The surface covered by the binder combined strands, a loop and a short helical stretch near the end of the target chain, with hydrophobic side chains lying beside polar groups and exposed backbone. It belonged to an Immunity protein 35 domain-containing protein from Duganella, of which the sequence here may be a single domain. However plausible they look, all structures and binding effects below were computed, not measured.

Target sequence: MKKIDLLKALEQYDDDQVILVEAYDGGFDEPLLYVSAVRGRRGQEFVSATSSEYLFDLTNVGFGAVILGTTAGLIRLG

Starting design, a 91-residue minibinder: SREVNKEIVETLLGSTPKNAIEAVKRVFKKLGVDTDQVFEDFADQIKRFNLTPEAIRINLILIFRQLIRENGLSPEEAAKKLKEEAEKLAQ

Predicted structure:
């Protein structure tokens, strides 16, 4: 999804609409948006059915993405 | 553990970007991990993606954890050293 697609999707909501991010336990958390470098997961890096498609990129081969994260997720998901 | 992760997060978010970068470098130097290439690439990412001071600190949390995992280091030992180095730099 690109920024423009998200902006279009948000147009149907009021300016004061609360936005939350889904947590792993089925609850919701306060969003923390930041830019991070990411890359596509390579084939051998898919180790389970729940492996994510993108990884944090320590190198310079990836792209910049806006991450819809949470401060609570940083603490819980080390 | 959750407590170790919380300490890492609070230490790095509580530091200036400059002090956070230096603290992480010092920890891995003491643990025998060469981070020169990682931080050269990170400096390029800061410029390429115009990272804010907050984004720099968040990305350092991700870098710190990934380096611990990749090098088979103790998260508890690394977090303790991180707090110590961050405190020295804050003086």
């Amino acid at each position: 999804m690109k920024k423009i697609d998200l902006l279009k999707a948000l147009e149907q909501y009021d300016d004061d609409q609360v936005i939350l991010v889904e947590a792993y336990d089925g609850g919701f958390d306060e969003p923390l948006l930041y830019v991070s470098a990411v890359r596509g997961r390579r084939g051998q890096e898919f180790v389970s059915a729940t492996s994510s498609e993108y990884l944090f990129d320590l190198t310079n081969v990836g792209f910049g993405a806006v991450i819809l994260g949470t401060t609570a997720g940083l603490i819980r998901l080390g | 553990s959750r407590e170790v992760n919380k300490e890492i997060v609070e230490t790095l978010l509580g530091s200036t970007p400059k002090n956070a970068i230096e603290a992480v470098k010092r920890v891995f130097k003491k643990l025998g991990v060469d981070t020169d290439q990682v931080f050269e690439d990170f400096a390029d990412q800061i410029k390429r993606f115009n990272l804010t001071p907050e984004a720099i600190r968040i990305n350092l949390i991700l870098i710190f954890r990934q380096l611990i995992r990749e090098n088979g280091l103790s998260p508890e030992e690394a977090a303790k050293k991180l707090k110590e180095e961050a405190e020295k730099l804050a003086q």

The binder approached with three helices. Helix 1 lay against the target's Leu74 and Ile75, and helix 3 ran past its Ala37 and the loop around Asn60. Helix 4 crossed the target's Leu32, Tyr34, Phe56 and Leu58. Every substitution was made in the binder, and each variant was built on and compared with the current lead, initially this starting design.

If V38I/R48K/N59Q/L62W was made, binding was predicted to be far poorer. The binder's Val38 had only grazed the target's Leu58, but Arg48 had hydrogen-bonded to Asn60 and the Gly62 backbone, Asn59 to Ser36 and the Val35 backbone, and Leu62 had rested on Phe56. The variant could not be placed reliably on the target. Altered hydrogen-bond geometry or the bulk of tryptophan may have been responsible, but no single substitution could be blamed.

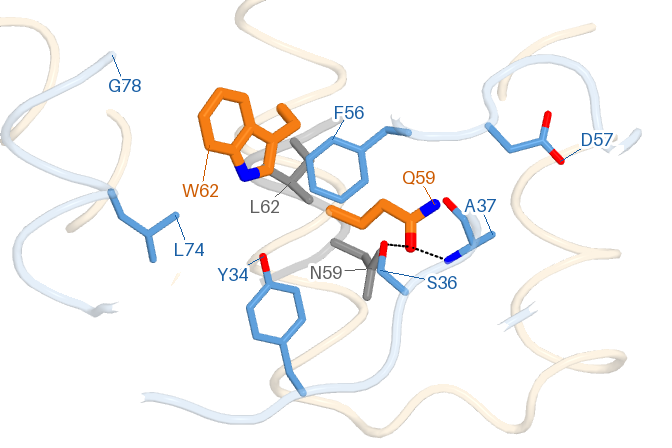
N59Q and L62W near the target's Tyr34, Ser36 and Phe56, with old side chains in gray, new ones in orange and target residues in blue. Dashes in these pictures mark polar contacts in a single prediction; a bond that most other predictions lack is treated as absent in the text.

As for D41N/R65N, the binder ended up with better predicted binding. In helix 3, Asp41 had lain against the target's Thr59 and Asn60, whereas Asn41 stayed on Asn60 and hydrogen-bonded to the Leu58 backbone. An amide can donate a hydrogen bond where a carboxylate cannot, which may have helped. In helix 4, Asn65 gave up the arginine's bond to the target's Leu74 backbone but still touched Gly78, and the binder's Ile58 gained contact with Leu74. The pair, whose separate effects were unknown, entered the current lead.

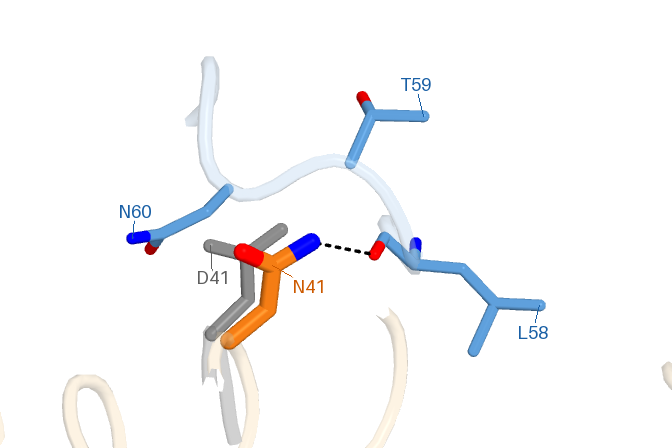
D41N beside the target's Leu58, Thr59 and Asn60.

With I63R introduced, the predicted affinity fell sharply. The binder's Ile63, in helix 4, had nestled against the target's Phe56 and Leu58, and with arginine no dependable binding mode emerged. A long, charged side chain was probably a poor partner for this hydrophobic patch.

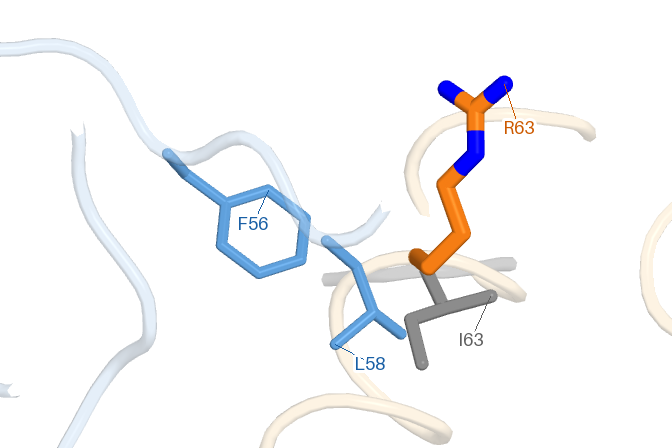
I63R with the target's Phe56 and Leu58.

Following A55P/L67A, the target was expected to be bound worse than by the current lead. Pro55 leaned on the target's Tyr34 where alanine had brushed Val35, while Ala67 lost leucine's faint contact with Leu58. The binder's Asp44 also lost its hydrogen bond to Asn60. Both substitutions lay in helix 4, so a shift in that helix was one possible cause.

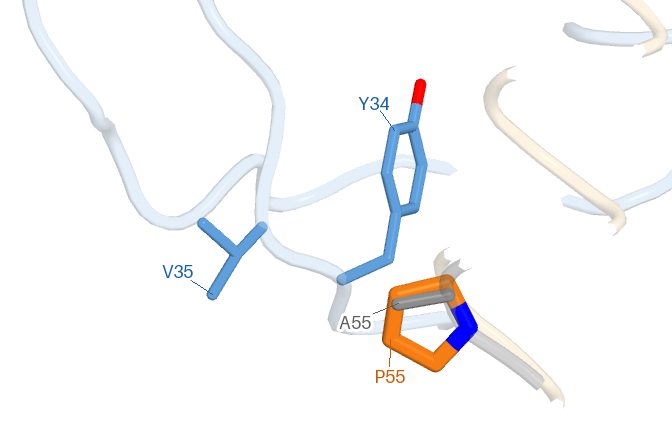
A55P next to the target's Tyr34 and Val35.

If R69K was made, binding was likely to be comparable. The binder's Arg69, in helix 4, had hydrogen-bonded to the backbone of the target's Leu77, and lysine found no lasting contact. That bond apparently contributed little, but the current lead kept arginine.

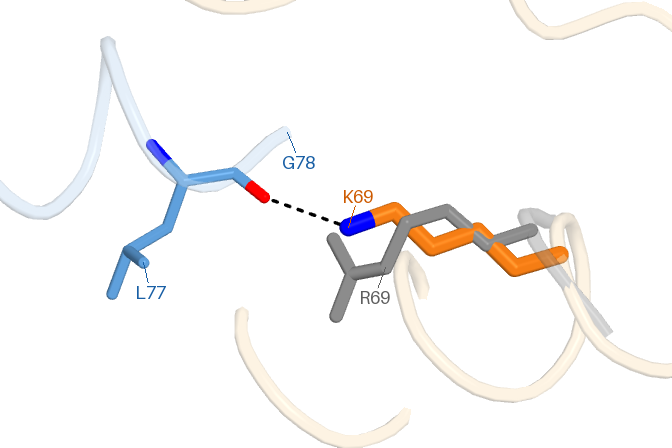
R69K near the target's Leu77 and Gly78.

As for L67M, the modelled binder bound about as well as before. Methionine, like leucine, only skimmed the target's Leu58, so this exchange of similar hydrophobic side chains changed little and was not kept.

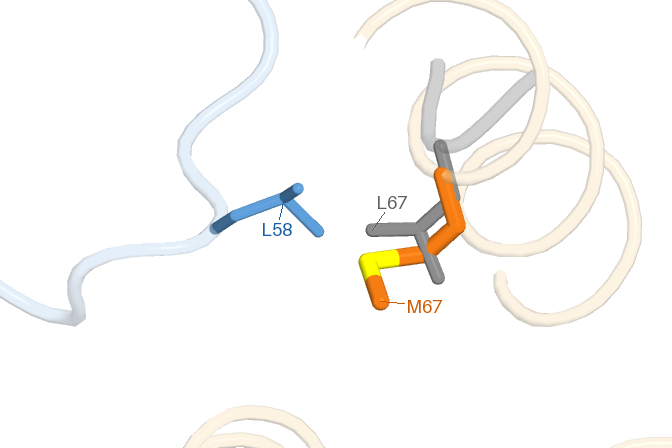
L67M and the target's Leu58.

With N5G introduced, the computed affinity rose. In helix 1, Asn5 had hydrogen-bonded to the target's Ile75 backbone and pressed against Ile75 and Gly78, both of which glycine hardly reached. However, the binder's Ile61 now met Leu74. Removing the side chain may have let the target's helical stretch settle against helix 4, outweighing the lost bond. This variant became the current lead.

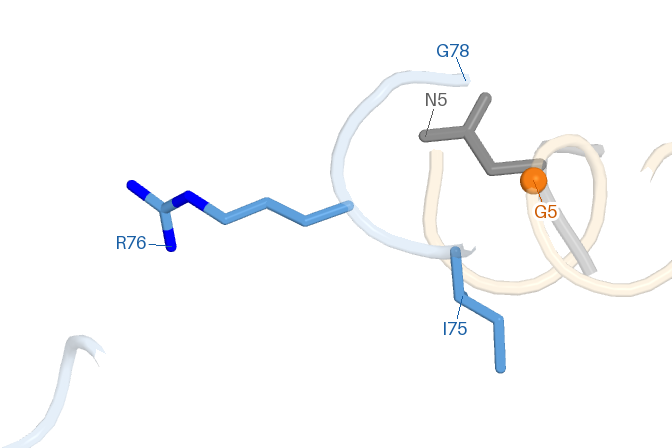
N5G facing the target's Ile75, Arg76 and Gly78.

Following Q66E, the target was predicted to be bound as well as by the current lead. Glutamate lay against the target's Leu58 just as glutamine had, suggesting that their shared shape mattered more than charge at this helix 4 position. The current lead was unchanged.

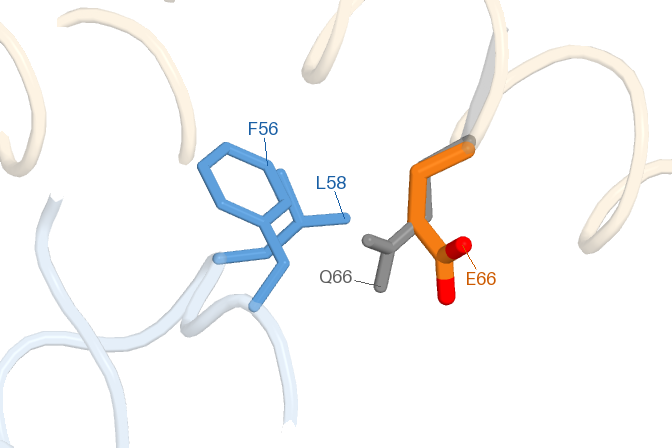
Q66E by the target's Phe56 and Leu58.

If E54S/I58T was made, binding was expected to be much poorer. Ser54 lost the glutamate's slight contact with the target's Leu32. The binder's Ile58 had spanned Leu32, Tyr34 and Leu74, but threonine reached only the latter two. Although the binder's Leu62 picked up Tyr34, a smaller, more polar residue in this hydrophobic cluster was the likelier source of the loss.

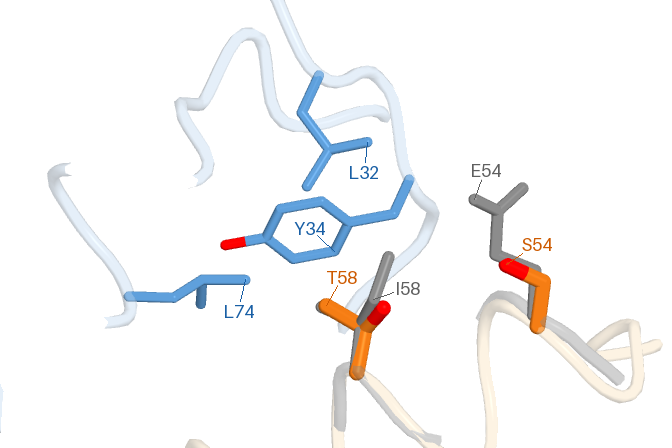
I58T and E54S with the target's Leu32, Tyr34 and Leu74.

As for R48P, the binder ended up binding far worse in the model. Proline could not replace the hydrogen bond from Arg48 to the target's Asn60, and the binder's Gln45 lost its bond to the Asp57 backbone. Because proline lacks a backbone NH, it may also have distorted helix 3, so the cost need not have come from the missing arginine alone.

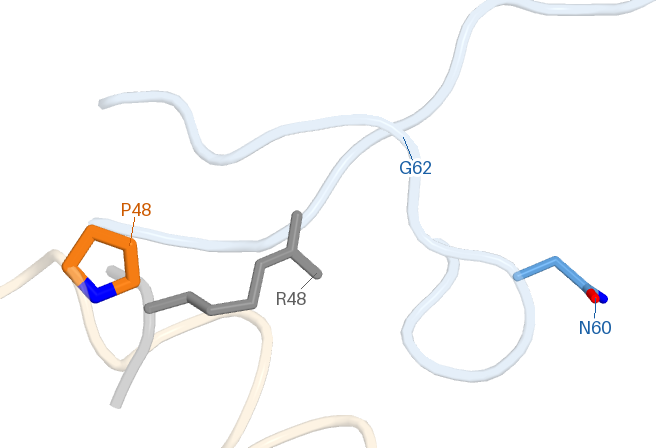
R48P near the target's Asn60 and Gly62.

With K6R/V9A/I58E/I63V introduced, the predicted affinity dropped steeply. Arg6 still met the target's Ile75, and Val63 still met Phe56 and Leu58. Ala9, however, held Ile75 but lost Leu74, and Glu58 held Leu74 but lost Leu32 and Tyr34. New contacts from the binder's Val4 and Ile8 to Leu77, and from Gln45 to Asn60, did not compensate. Thinner hydrophobic packing and a charge at binder position 58 were plausible causes, though neither was isolated.

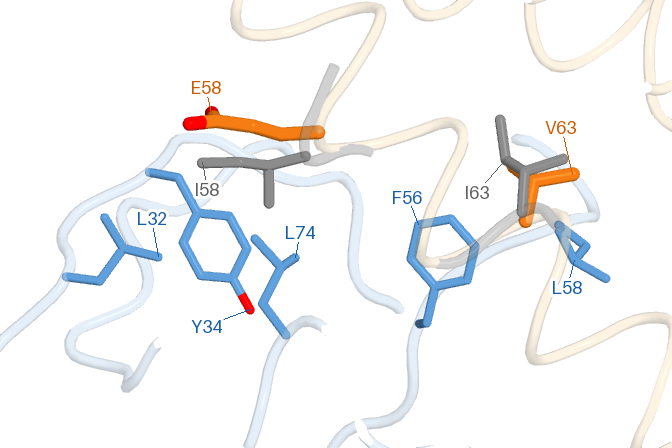
I58E and I63V among the target's Leu32, Tyr34, Phe56, Leu58 and Leu74.

Following E70Q, the target was expected to be bound about as well as by the current lead, which stayed in place. Both side chains only just reached the target's Leu58 from helix 4, so the charge probably had little to act on.

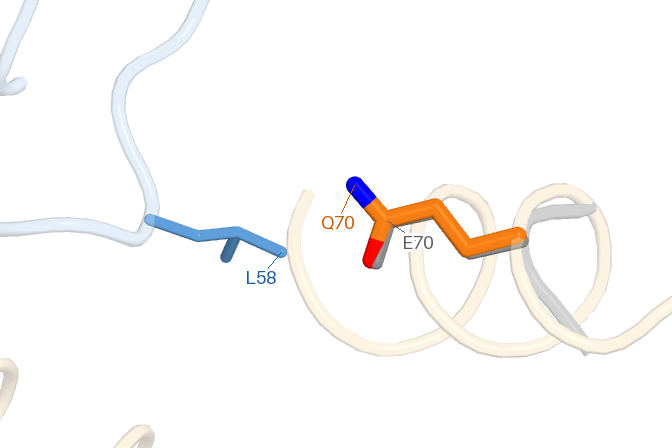
E70Q and the target's Leu58.

If E54Q was made, binding was likely to be comparable, and the substitution was not retained. Gln54 lost the marginal contact with the target's Leu32, as Ser54 had. This strengthened the inference that I58T had driven the earlier loss with E54S/I58T.

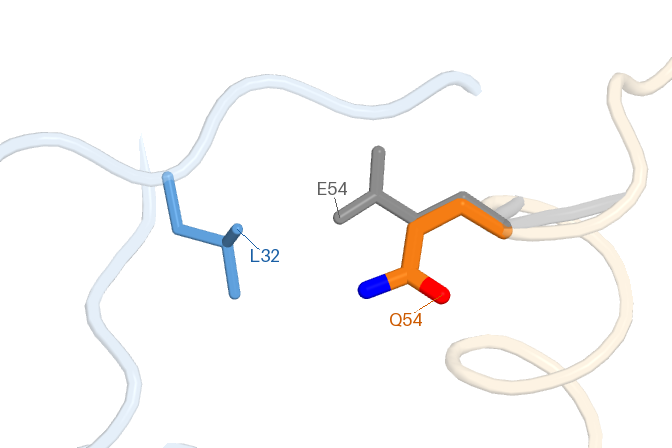
E54Q near the target's Leu32.

As for I61F, the binder ended up with much worse predicted binding. Phenylalanine kept isoleucine's contact with the target's Leu74 and added Gly78, but the binder's Val9 lost Leu74, and Asn65 lost a contact it had by then formed with Leu77. The ring probably crowded a space shared by helices 1 and 4.

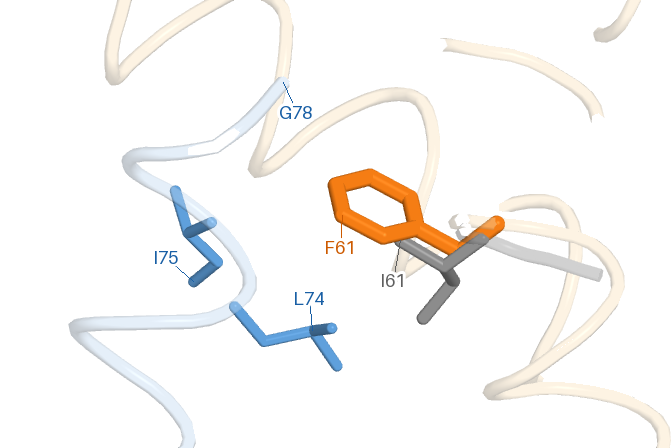
I61F against the target's Leu74, Ile75 and Gly78.

With L60A/Q66E/P75S/A90G introduced, the computed affinity rose. Glu66 touched the target's Phe56 as well as Leu58, yet Q66E alone had made no clear difference. Binder positions 60 and 90 had no consistent target contact before or after, and Ser75 in helix 5 grazed Gly78 as proline had. The contacts therefore did not explain the gain. All four substitutions passed into the current lead.

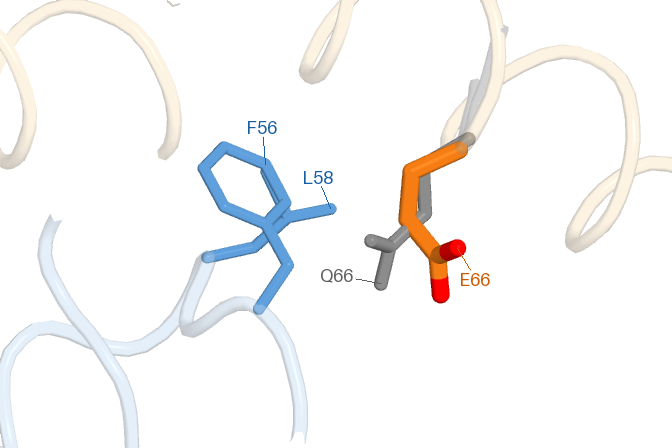
Q66E alongside the target's Phe56 and Leu58.

Following R2Q/Q45F/L51F/I61M, the target was predicted to be bound far worse than by the current lead. Gln2, Phe51 and Met61 kept their predecessors' contacts with the target's Ile75, Val35 and Leu74, respectively. Phe45 spread from Ala37 onto Ser36, Asn60 and Gly64. Meanwhile, the binder's Asn41 lost its packing against Asn60, Asp44 its hydrogen bond to that residue, and Ser1 its backbone bond with Gly78. The ring at position 45 may have disturbed the polar contacts around Asn60, though it was never tested alone.

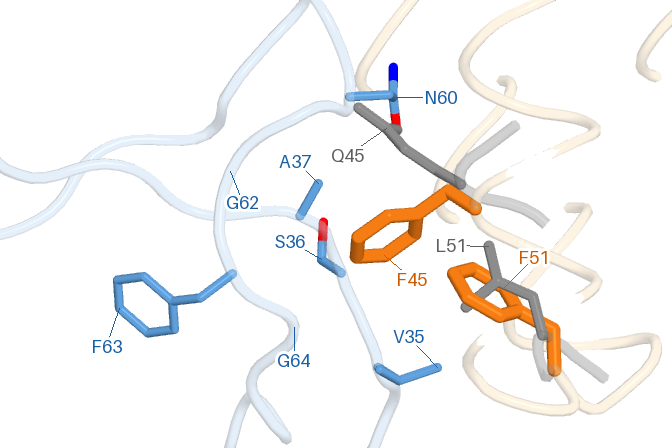
Q45F and L51F near the target's Val35, Ser36, Ala37, Asn60 and Gly64.

The best design overall carried N5G/D41N/L60A/R65N/Q66E/P75S/A90G. It was predicted to bind far better than the starting design, with a confidently modelled interface.

Final design: SREVGKEIVETLLGSTPKNAIEAVKRVFKKLGVDTDQVFENFADQIKRFNLTPEAIRINAILIFNELIRENGLSSEEAAKKLKEEAEKLGQ

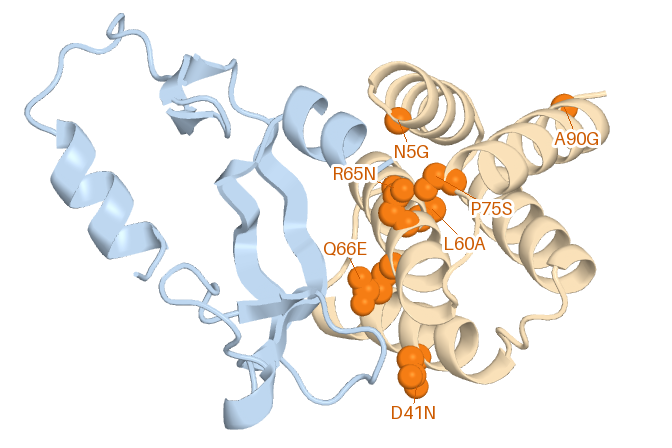
The final complex, with the target in pale blue, the binder in pale orange and side chains that differ from the start as orange spheres.

For this target, the predictions favored medium-sized aliphatic side chains along helix 4. The binder's Ile58 covered the target's Leu32, Tyr34 and Leu74, Leu62 covered Tyr34 and Phe56, and Ile63 covered Phe56 and Leu58. Ile61 and Val9 shared the target's Leu74, with glycine preferred to asparagine at binder position 5. Phe49 and Leu51, present in every lead, supplied further packing around the target's Ala37 and Val35.

The polar parts of the surface favored hydrogen-bonding partners: the binder's Asp44 and Arg48 for Asn60, Asn41 for the Leu58 backbone, and Asn59 for Ser36 and the Val35 backbone. Binder positions 54, 66, 67, 69 and 70 tolerated conservative changes. The predictions argued against arginine at 63, phenylalanine at 61 and proline at 48, and, less directly, against polar or charged residues at 58 and added bulk at 45.